# Nanobody design against a Caenorhabditis elegans TransThyretin-Related family domain

Target sequence: MTSWTFNFSTFAFLLILPITEGTTKFEFHGQLFCEKDNFNYQITIYEDDIYIDDKISHLPSVLSSSPHLYSATAIDNWDGFWNNFYDLYMIVTHNCTSNGKNKILTVSLGQYPVKDGDISSERNIFVNNAGIDTGDVIA

Starting nanobody, numbered sequentially along the chain: DVQLQASGGGSVQAGGSLRLSCVASQNISYFPVLGWYRQVPGSQRERVALILQDEIKYAGSVEGRFTISRDNAKNSIYLQMNNLKPEDSAVYYCRARRLDEYWGQGTQVTVSS

Predicted structure:
């Protein structure tokens, strides 16, 4: 009949919430499936938001060779707690196409927590003739 | 340079419908990101609906009531707004983005009780 008193001491320990600023670092990696031995790509990562989406990474153009392994990083600095989750997507501009012209492929990356530290995710992407025409050429 | 011309706004009673149109001066098939945003005075412009290549996303407050679509042959994007509510009153802006982004001039939607 004394278990009631033990509960009060544990509740006082849980009252502290950190008010922090921090950095979330993303690393997306995997394979780009392309039938060509070589092709060019460029990756840009966006945060999809209830406002205007933010570009959080604009990576340099890459000449990729089989087996087309990639690593795409993004860094976001935040302060306080306005949104508990990121909703991310990437745009892959590439010339892994039958006619050699560029296409823009959009890939949903899903949701991730807003936290200080590193988040790593594997994403294998079918690039072969994928996406929509750009009208431009990747260098 | 791309110019976007928004139209189709107006005044309606709650429960009514409107269809917004946005005509582009160039081929919209080159734009992986097409959308509609809205703004009330004193607030940030907020996303209403987005076409992200093959994916369509809606704000939670409009899902099931609004439908975004496009017609590449007419270089146009549309927002069909059904079951309108007073809180949908805003200036609505269309957007097209690839590397650079472009905005329409806005069209006013006013929903009365």
């Amino acid at each position: 009949m004394t278990s009631w008193t033990f509960n009060f001491s544990t509740f006082a320990f849980l009252l502290i919430l950190p008010i922090t600023e921090g950095t979330t670092k993303f690393e997306f990696h995997g394979q780009l499936f392309c039938e060509k031995d070589n092709f060019n790509y460029q990756i840009t990562i966006y945060e999809d938001d209830i406002y205007i989406d933010d570009k959080i990474s604009h990576l340099p153009s890459v000449l990729s060779s089989s087996p087309h392994l990639y690593s795409a990083t993004a860094i976001d600095n935040w302060d306080g707690f306005w949104n508990n989750f990121y909703d991310l997507y990437m745009i892959v501009t590439h010339n892994c196409t039958s006619n050699g012209k560029n296409k823009i492929l959009t890939v949903s990356l899903g949701q991730y927590p807003v936290k200080d530290g590193d988040i790593s995710s594997e994403r294998n992407i079918f690039v072969n003739n994928a996406g929509i025409d750009t009208g431009d050429v990747i260098a | 340079d791309v110019q976007l011309q928004a139209s189709g706004g107006g005044s309606v009673q709650a429960g009514g419908s409107l269809r917004l149109s946005c005509v582009a001066s160039q081929n919209i098939s080159y734009f992986p990101v097409l959308g509609w945003y809205r703004q009330v005075p004193g607030s940030q412009r907020e996303r209403v609906a987005l076409i992200l290549q093959d994916e369509i996303k809606y704000a939670g407050s409009v899902e099931g009531r609004f439908t975004i679509s496009r017609d590449n042959a007419k270089n146009s994007i549309y927002l069909q707004m059904n079951n309108l509510k007073p809180e949908d009153s805003a200036v609505y802006y269309c957007r097209a983005r690839r590397l650079d982004e472009y905005w329409g001039q806005g069209t006013q939607v006013t929903v009365s009780s």

All structures here are predictions, and the binding outcomes are computed from their interfaces, not measured.

Round 1. Computed against the starting design, Y30L/R95N/R97I is negative for binding. It replaces an aromatic ring in the binder's CDR1 with leucine and removes two positive charges from CDR3. Neither design is placed reliably on the target, so contacts cannot explain the result.

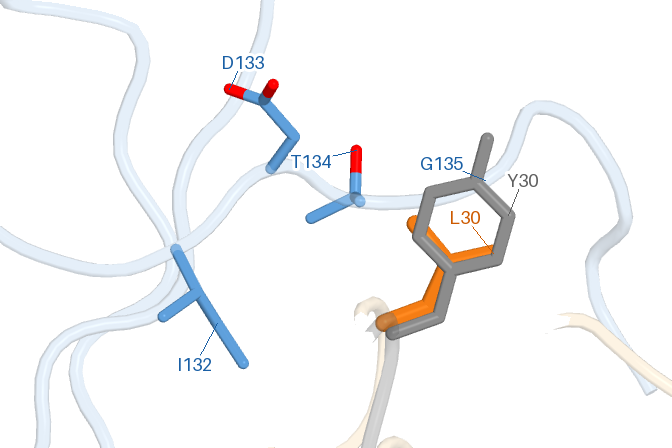
Y30L near target Ile132, Asp133, Thr134 and Gly135, with the old side chain gray, the new one orange and target residues blue. The close-ups each come from a single predicted structure, whose polar contacts are dashed; a bond that most other predictions lack is treated as absent in the text.

Round 2. The K57H variant shows poorer predicted binding than the starting design, which remains the current lead. A long, positive CDR2 side chain becomes a shorter, mostly neutral ring, and the binding mode stays unresolved.

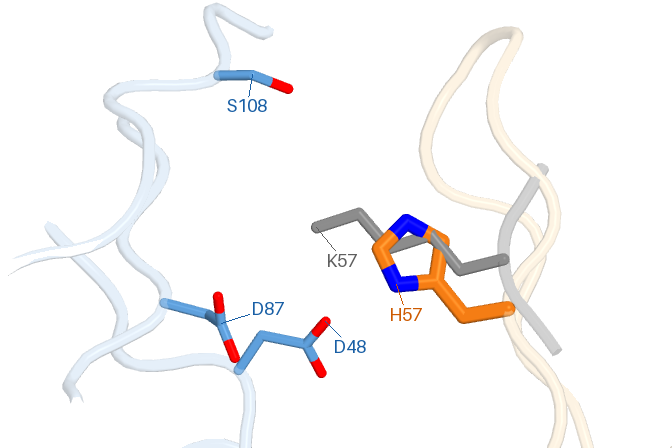
K57H with target Asp48, Asp87 and Ser108.

Round 3. For Y30R/L52Y/Q53F, the prediction is that binding is down against the current lead. The variant adds a charge to CDR1 and two aromatic rings to CDR2, without settling into a dependable position on the target.

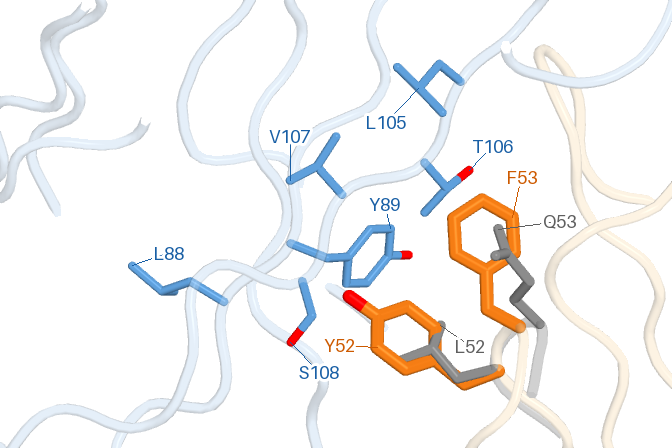
L52Y and Q53F near target Tyr89 and Leu105 to Ser108, with the old binder laid onto the new pose.

Round 4. In the modelled complex, Y30F/R98Y binds less favorably than the current lead. Binder position 30 loses its hydroxyl, and position 98 in CDR3 trades its charge for an aromatic ring. The placement is too uncertain to assign contacts to either.

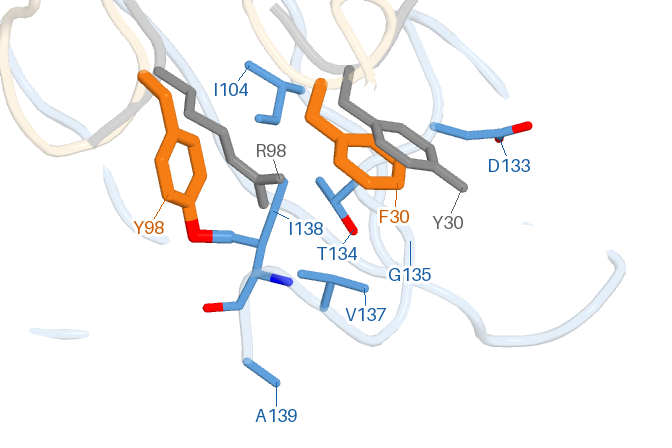
Y30F/R98Y with target Ile104, Asp133 to Gly135 and Val137 to Ala139.

Round 5. Versus the current lead, R98P is predicted to bind worse. Proline removes a positive charge and restricts the CDR3 backbone. Either could matter, but there is no trustworthy structure of the complex to tell them apart.

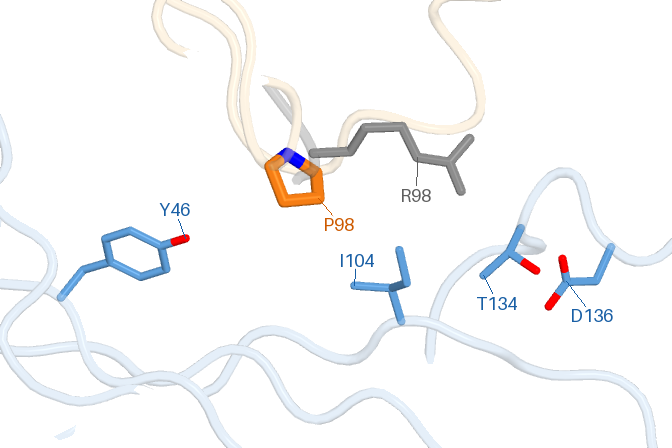
R98P with target Tyr46, Ile104, Thr134 and Asp136.

Round 6. Swapping in F31I/R98G is expected to leave the nanobody a weaker binder than the current lead. CDR1 loses a ring, and flexible glycine replaces the charged side chain at 98. Again no clear binding mode emerges, and the two effects cannot be separated.

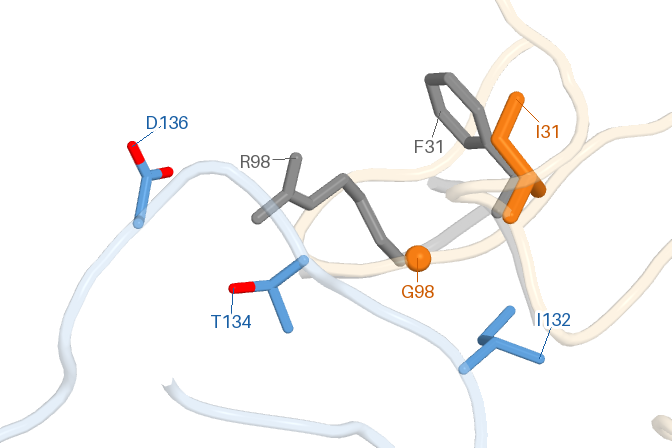
F31I/R98G with target Ile132, Thr134 and Asp136.

Round 7. Computed against the current lead, R98K is positive for binding. The nanobody now takes a well-defined position, in which its Lys98 forms a salt bridge with target Asp136 and a hydrogen bond to the backbone of target Thr134. A positive side chain suits this acidic loop, but arginine is positive too, so the gain may come from lysine's shorter reach or smaller charged group. R98K is carried forward.

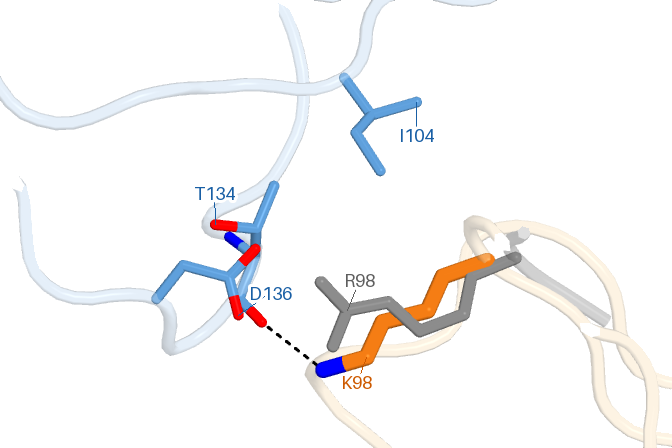
R98K with target Ile104, Thr134 and Asp136.

Round 8. The Y30G/R97M variant shows far poorer predicted binding. In the current lead, binder Tyr30 lies against the target loop from Asp133 to Gly135. Binder Arg97 rests on target Tyr46, pairs with target Asp53 and hydrogen-bonds to target Tyr89. Glycine removes the ring, methionine cannot replace those polar bonds, and the nanobody loses its defined placement. Neither change can be blamed alone.

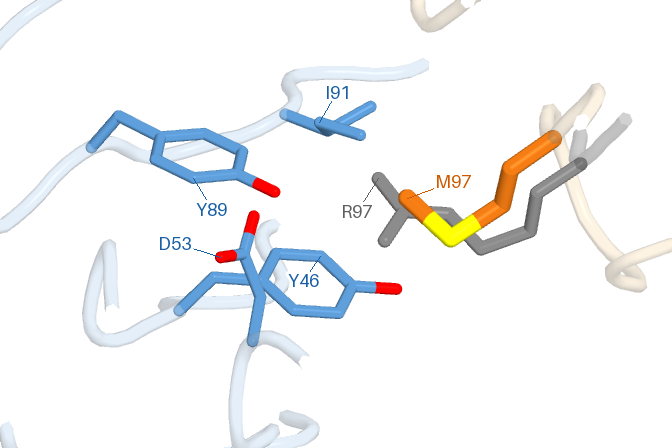
R97M with target Tyr46, Asp53, Tyr89 and Ile91.

Round 9. The call for P32G is that predicted binding is down. In the current lead, Pro32 of CDR1 sits against target Ile104 and Ile132, whereas with glycine the complex becomes uncertain. Proline probably helps by covering these nonpolar side chains, by stiffening the loop, or both.

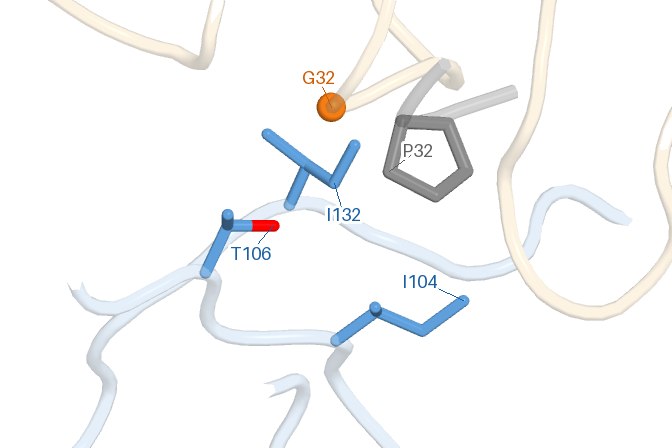
P32G with target Ile104, Thr106 and Ile132.

Round 10. In the modelled complex, R97M/L99I binds far less favorably than the current lead. Binder Arg97 again gives up its bonds to target Asp53 and Tyr89, while binder Leu99 has no consistent contact to lose. The variant cannot be placed reliably. Together with round 8, this suggests that this lead depends on Arg97, although neither round isolates it.

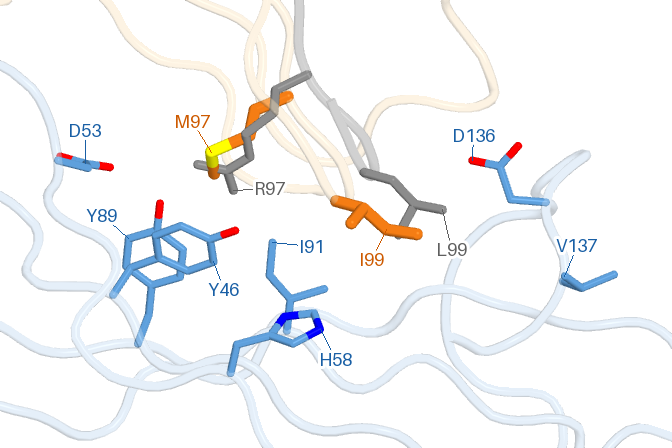
R97M/L99I with target Tyr46, Asp53, His58, Tyr89 and Ile91.

Round 11. Versus the current lead, V33I/L52N/L99I is predicted to bind better. In CDR1, the larger Ile33 reaches target Tyr89, where valine makes no lasting contact. In CDR2, Leu52 lies against target Tyr89 and Thr106; Asn52 keeps only the threonine contact but adds a hydrogen bond to it.

In CDR3, Ile99 now meets target Ile91 and hydrogen-bonds through its backbone to target Tyr46. The binder's framework Arg47 also gains a hydrogen bond to the backbone of target Asp49. A closer fit to the target's strands plausibly explains the gain, but the credit belongs to the set, and all three changes are carried forward.

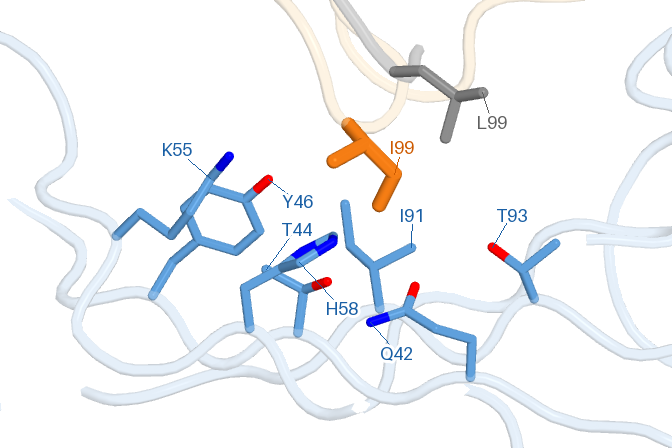
L99I with target Thr44, Tyr46, Ile91 and neighboring strand residues.

Round 12. Swapping in R97M/E101P is expected to make a far stronger binder than the current lead. Binder Met97 stays against target Tyr46 but lacks arginine's bonds to target Asp53 and Tyr89. Position 101 of CDR3 is marginal, grazing target Ile52 as glutamate and target Tyr46 as proline.

Packing shifts elsewhere too. Binder Ile33 gains target Thr106 as binder Gln53 stops resting on it, binder Arg45 takes over from binder Tyr37 against target Ile52, and binder Ile99 moves from target Ile91 to Thr44. Proline may shape CDR3 favorably, or losing glutamate may help near an acidic surface. Given rounds 8 and 10, the value of Met97 seems to depend on the surrounding sequence. Both changes are carried forward.

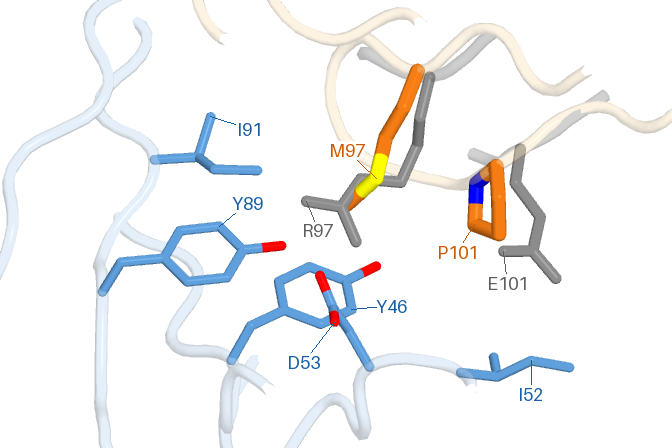
R97M/E101P with target Tyr46, Ile52, Asp53, Tyr89 and Ile91.

Round 13. Computed against the current lead, F31L/K98F/I99L is strongly negative for binding. In the lead, binder Phe31 only brushes target Ile132, binder Lys98 holds target Thr134 and Asp136, and binder Ile99 engages target Thr44 and Tyr46. The variant has no dependable placement. Phenylalanine cannot make lysine's polar bonds, which is a likely cause, though the two leucines may contribute.

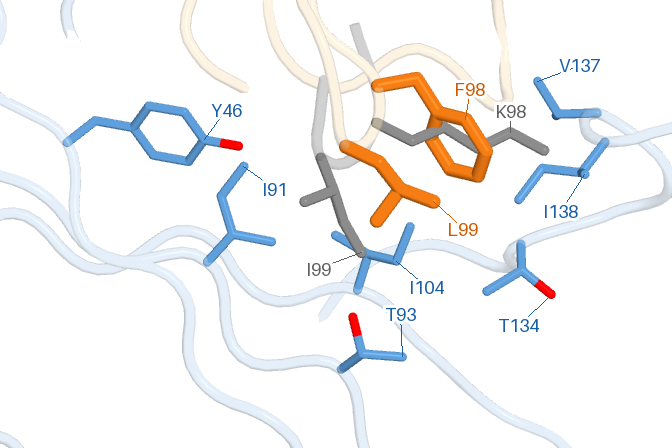
K98F and I99L with target Tyr46, Ile91, Thr93, Ile104 and Thr134.

Round 14. The I33L/N52H variant shows far poorer predicted binding than the current lead. Binder Leu33 keeps target Tyr89 but loses Thr106, while binder His52 retains the hydrogen bond to that threonine and also leans on it. Elsewhere, binder Lys98 gains contact with target Ile104, and the salt bridge from binder Arg95 to target Asp53 disappears. The altered shapes may shift the nanobody enough to break that pairing, but neither change is tested alone.

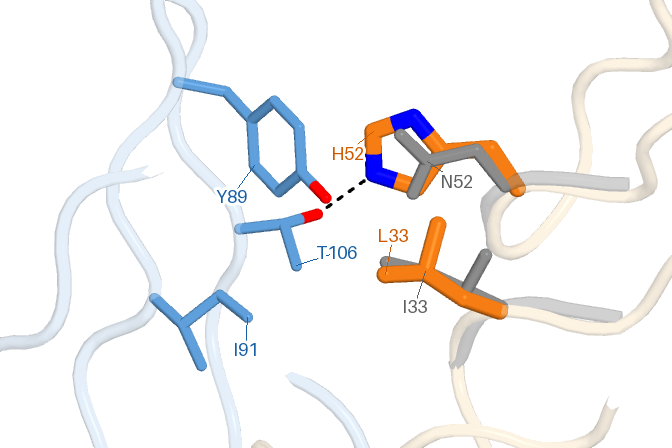
I33L/N52H with target Tyr89, Ile91 and Thr106.

Round 15. For I33V/I99T, predicted binding is sharply down against the current lead. Binder Val33 loses target Tyr89 and scarcely reaches Thr106. Binder Thr99 keeps its backbone hydrogen bond to target Tyr46 but no longer rests on Thr44, and binder Asp100 loses its own hydrogen bond to that tyrosine. Binder Tyr37 and Gln53 regain their packing against target Ile52 and Thr106, respectively. The smaller side chains probably cover the target's strands less well.

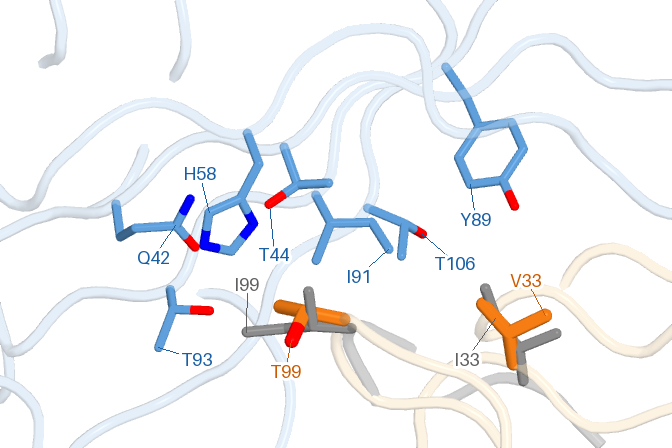
I33V/I99T with target Thr44, Tyr89, Ile91 and Thr106.

Round 16. In the modelled complex, Y30G binds about as favorably as the current lead. Binder Tyr30 lies along target Asp133 to Gly135, whereas glycine only skims target Ile104 and Ile132 to Thr134. The ring therefore seems to add little in this design, despite its contacts. The lead keeps Tyr30.

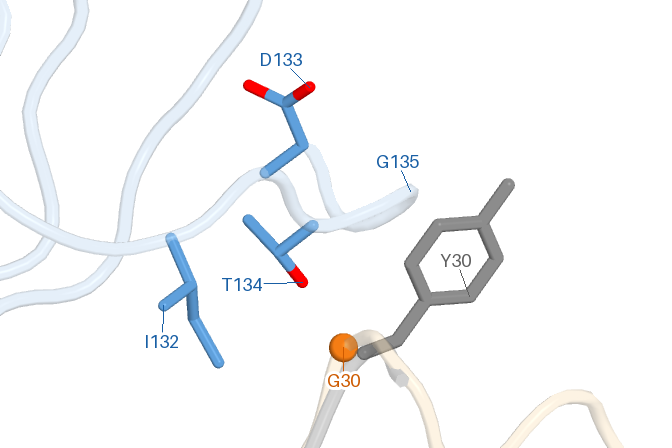
Y30G with target Ile132, Asp133, Thr134 and Gly135.

The best design is the one from round 12, which carries V33I/L52N/R97M/R98K/L99I/E101P. Its modelled interface is confident, and it is predicted to bind far better than the starting nanobody.

Final sequence: DVQLQASGGGSVQAGGSLRLSCVASQNISYFPILGWYRQVPGSQRERVALINQDEIKYAGSVEGRFTISRDNAKNSIYLQMNNLKPEDSAVYYCRAMKIDPYWGQGTQVTVSS

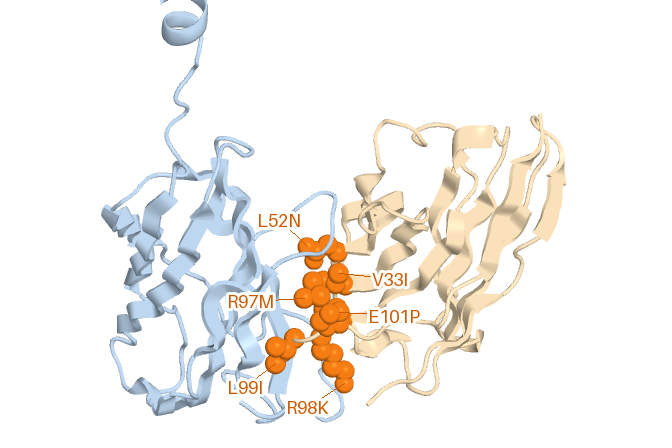
The whole final complex, with the target pale blue, the binder pale orange and side chains that differ from the start as orange spheres.

The predictions favor a binder that covers the target's strands with nonpolar side chains and meets its acidic loops with positive ones. The clearest single-change evidence supports binder Lys98, facing target Thr134 and Asp136, and binder Pro32, against target Ile104 and Ile132. Combined changes support isoleucine at 33 on target Tyr89 and Thr106, isoleucine at 99 on target Thr44, and a small hydrogen-bonding asparagine at 52 beside target Thr106. Binder Met97, on target Tyr46, is favored only in designs that also have Ile33, Asn52 and Pro101.

The final model also pairs binder Arg47 and Lys57 with target Asp48, binder Arg95 with target Asp53, and binder Asp100 with target Lys55. The binder's framework residues Gln44 to Arg47 and Trp103 cover target Ile50, Tyr51 and Ile52, though no round varies them.

The predictions argue against glycine at binder position 32 and against removing the positive charge at 98 or, less certainly, at 57 and 95. They also disfavor the tested combinations that shrink or rebranch the isoleucines at 33 and 99. An aromatic ring at position 30 appears optional once the rest of the interface is in place.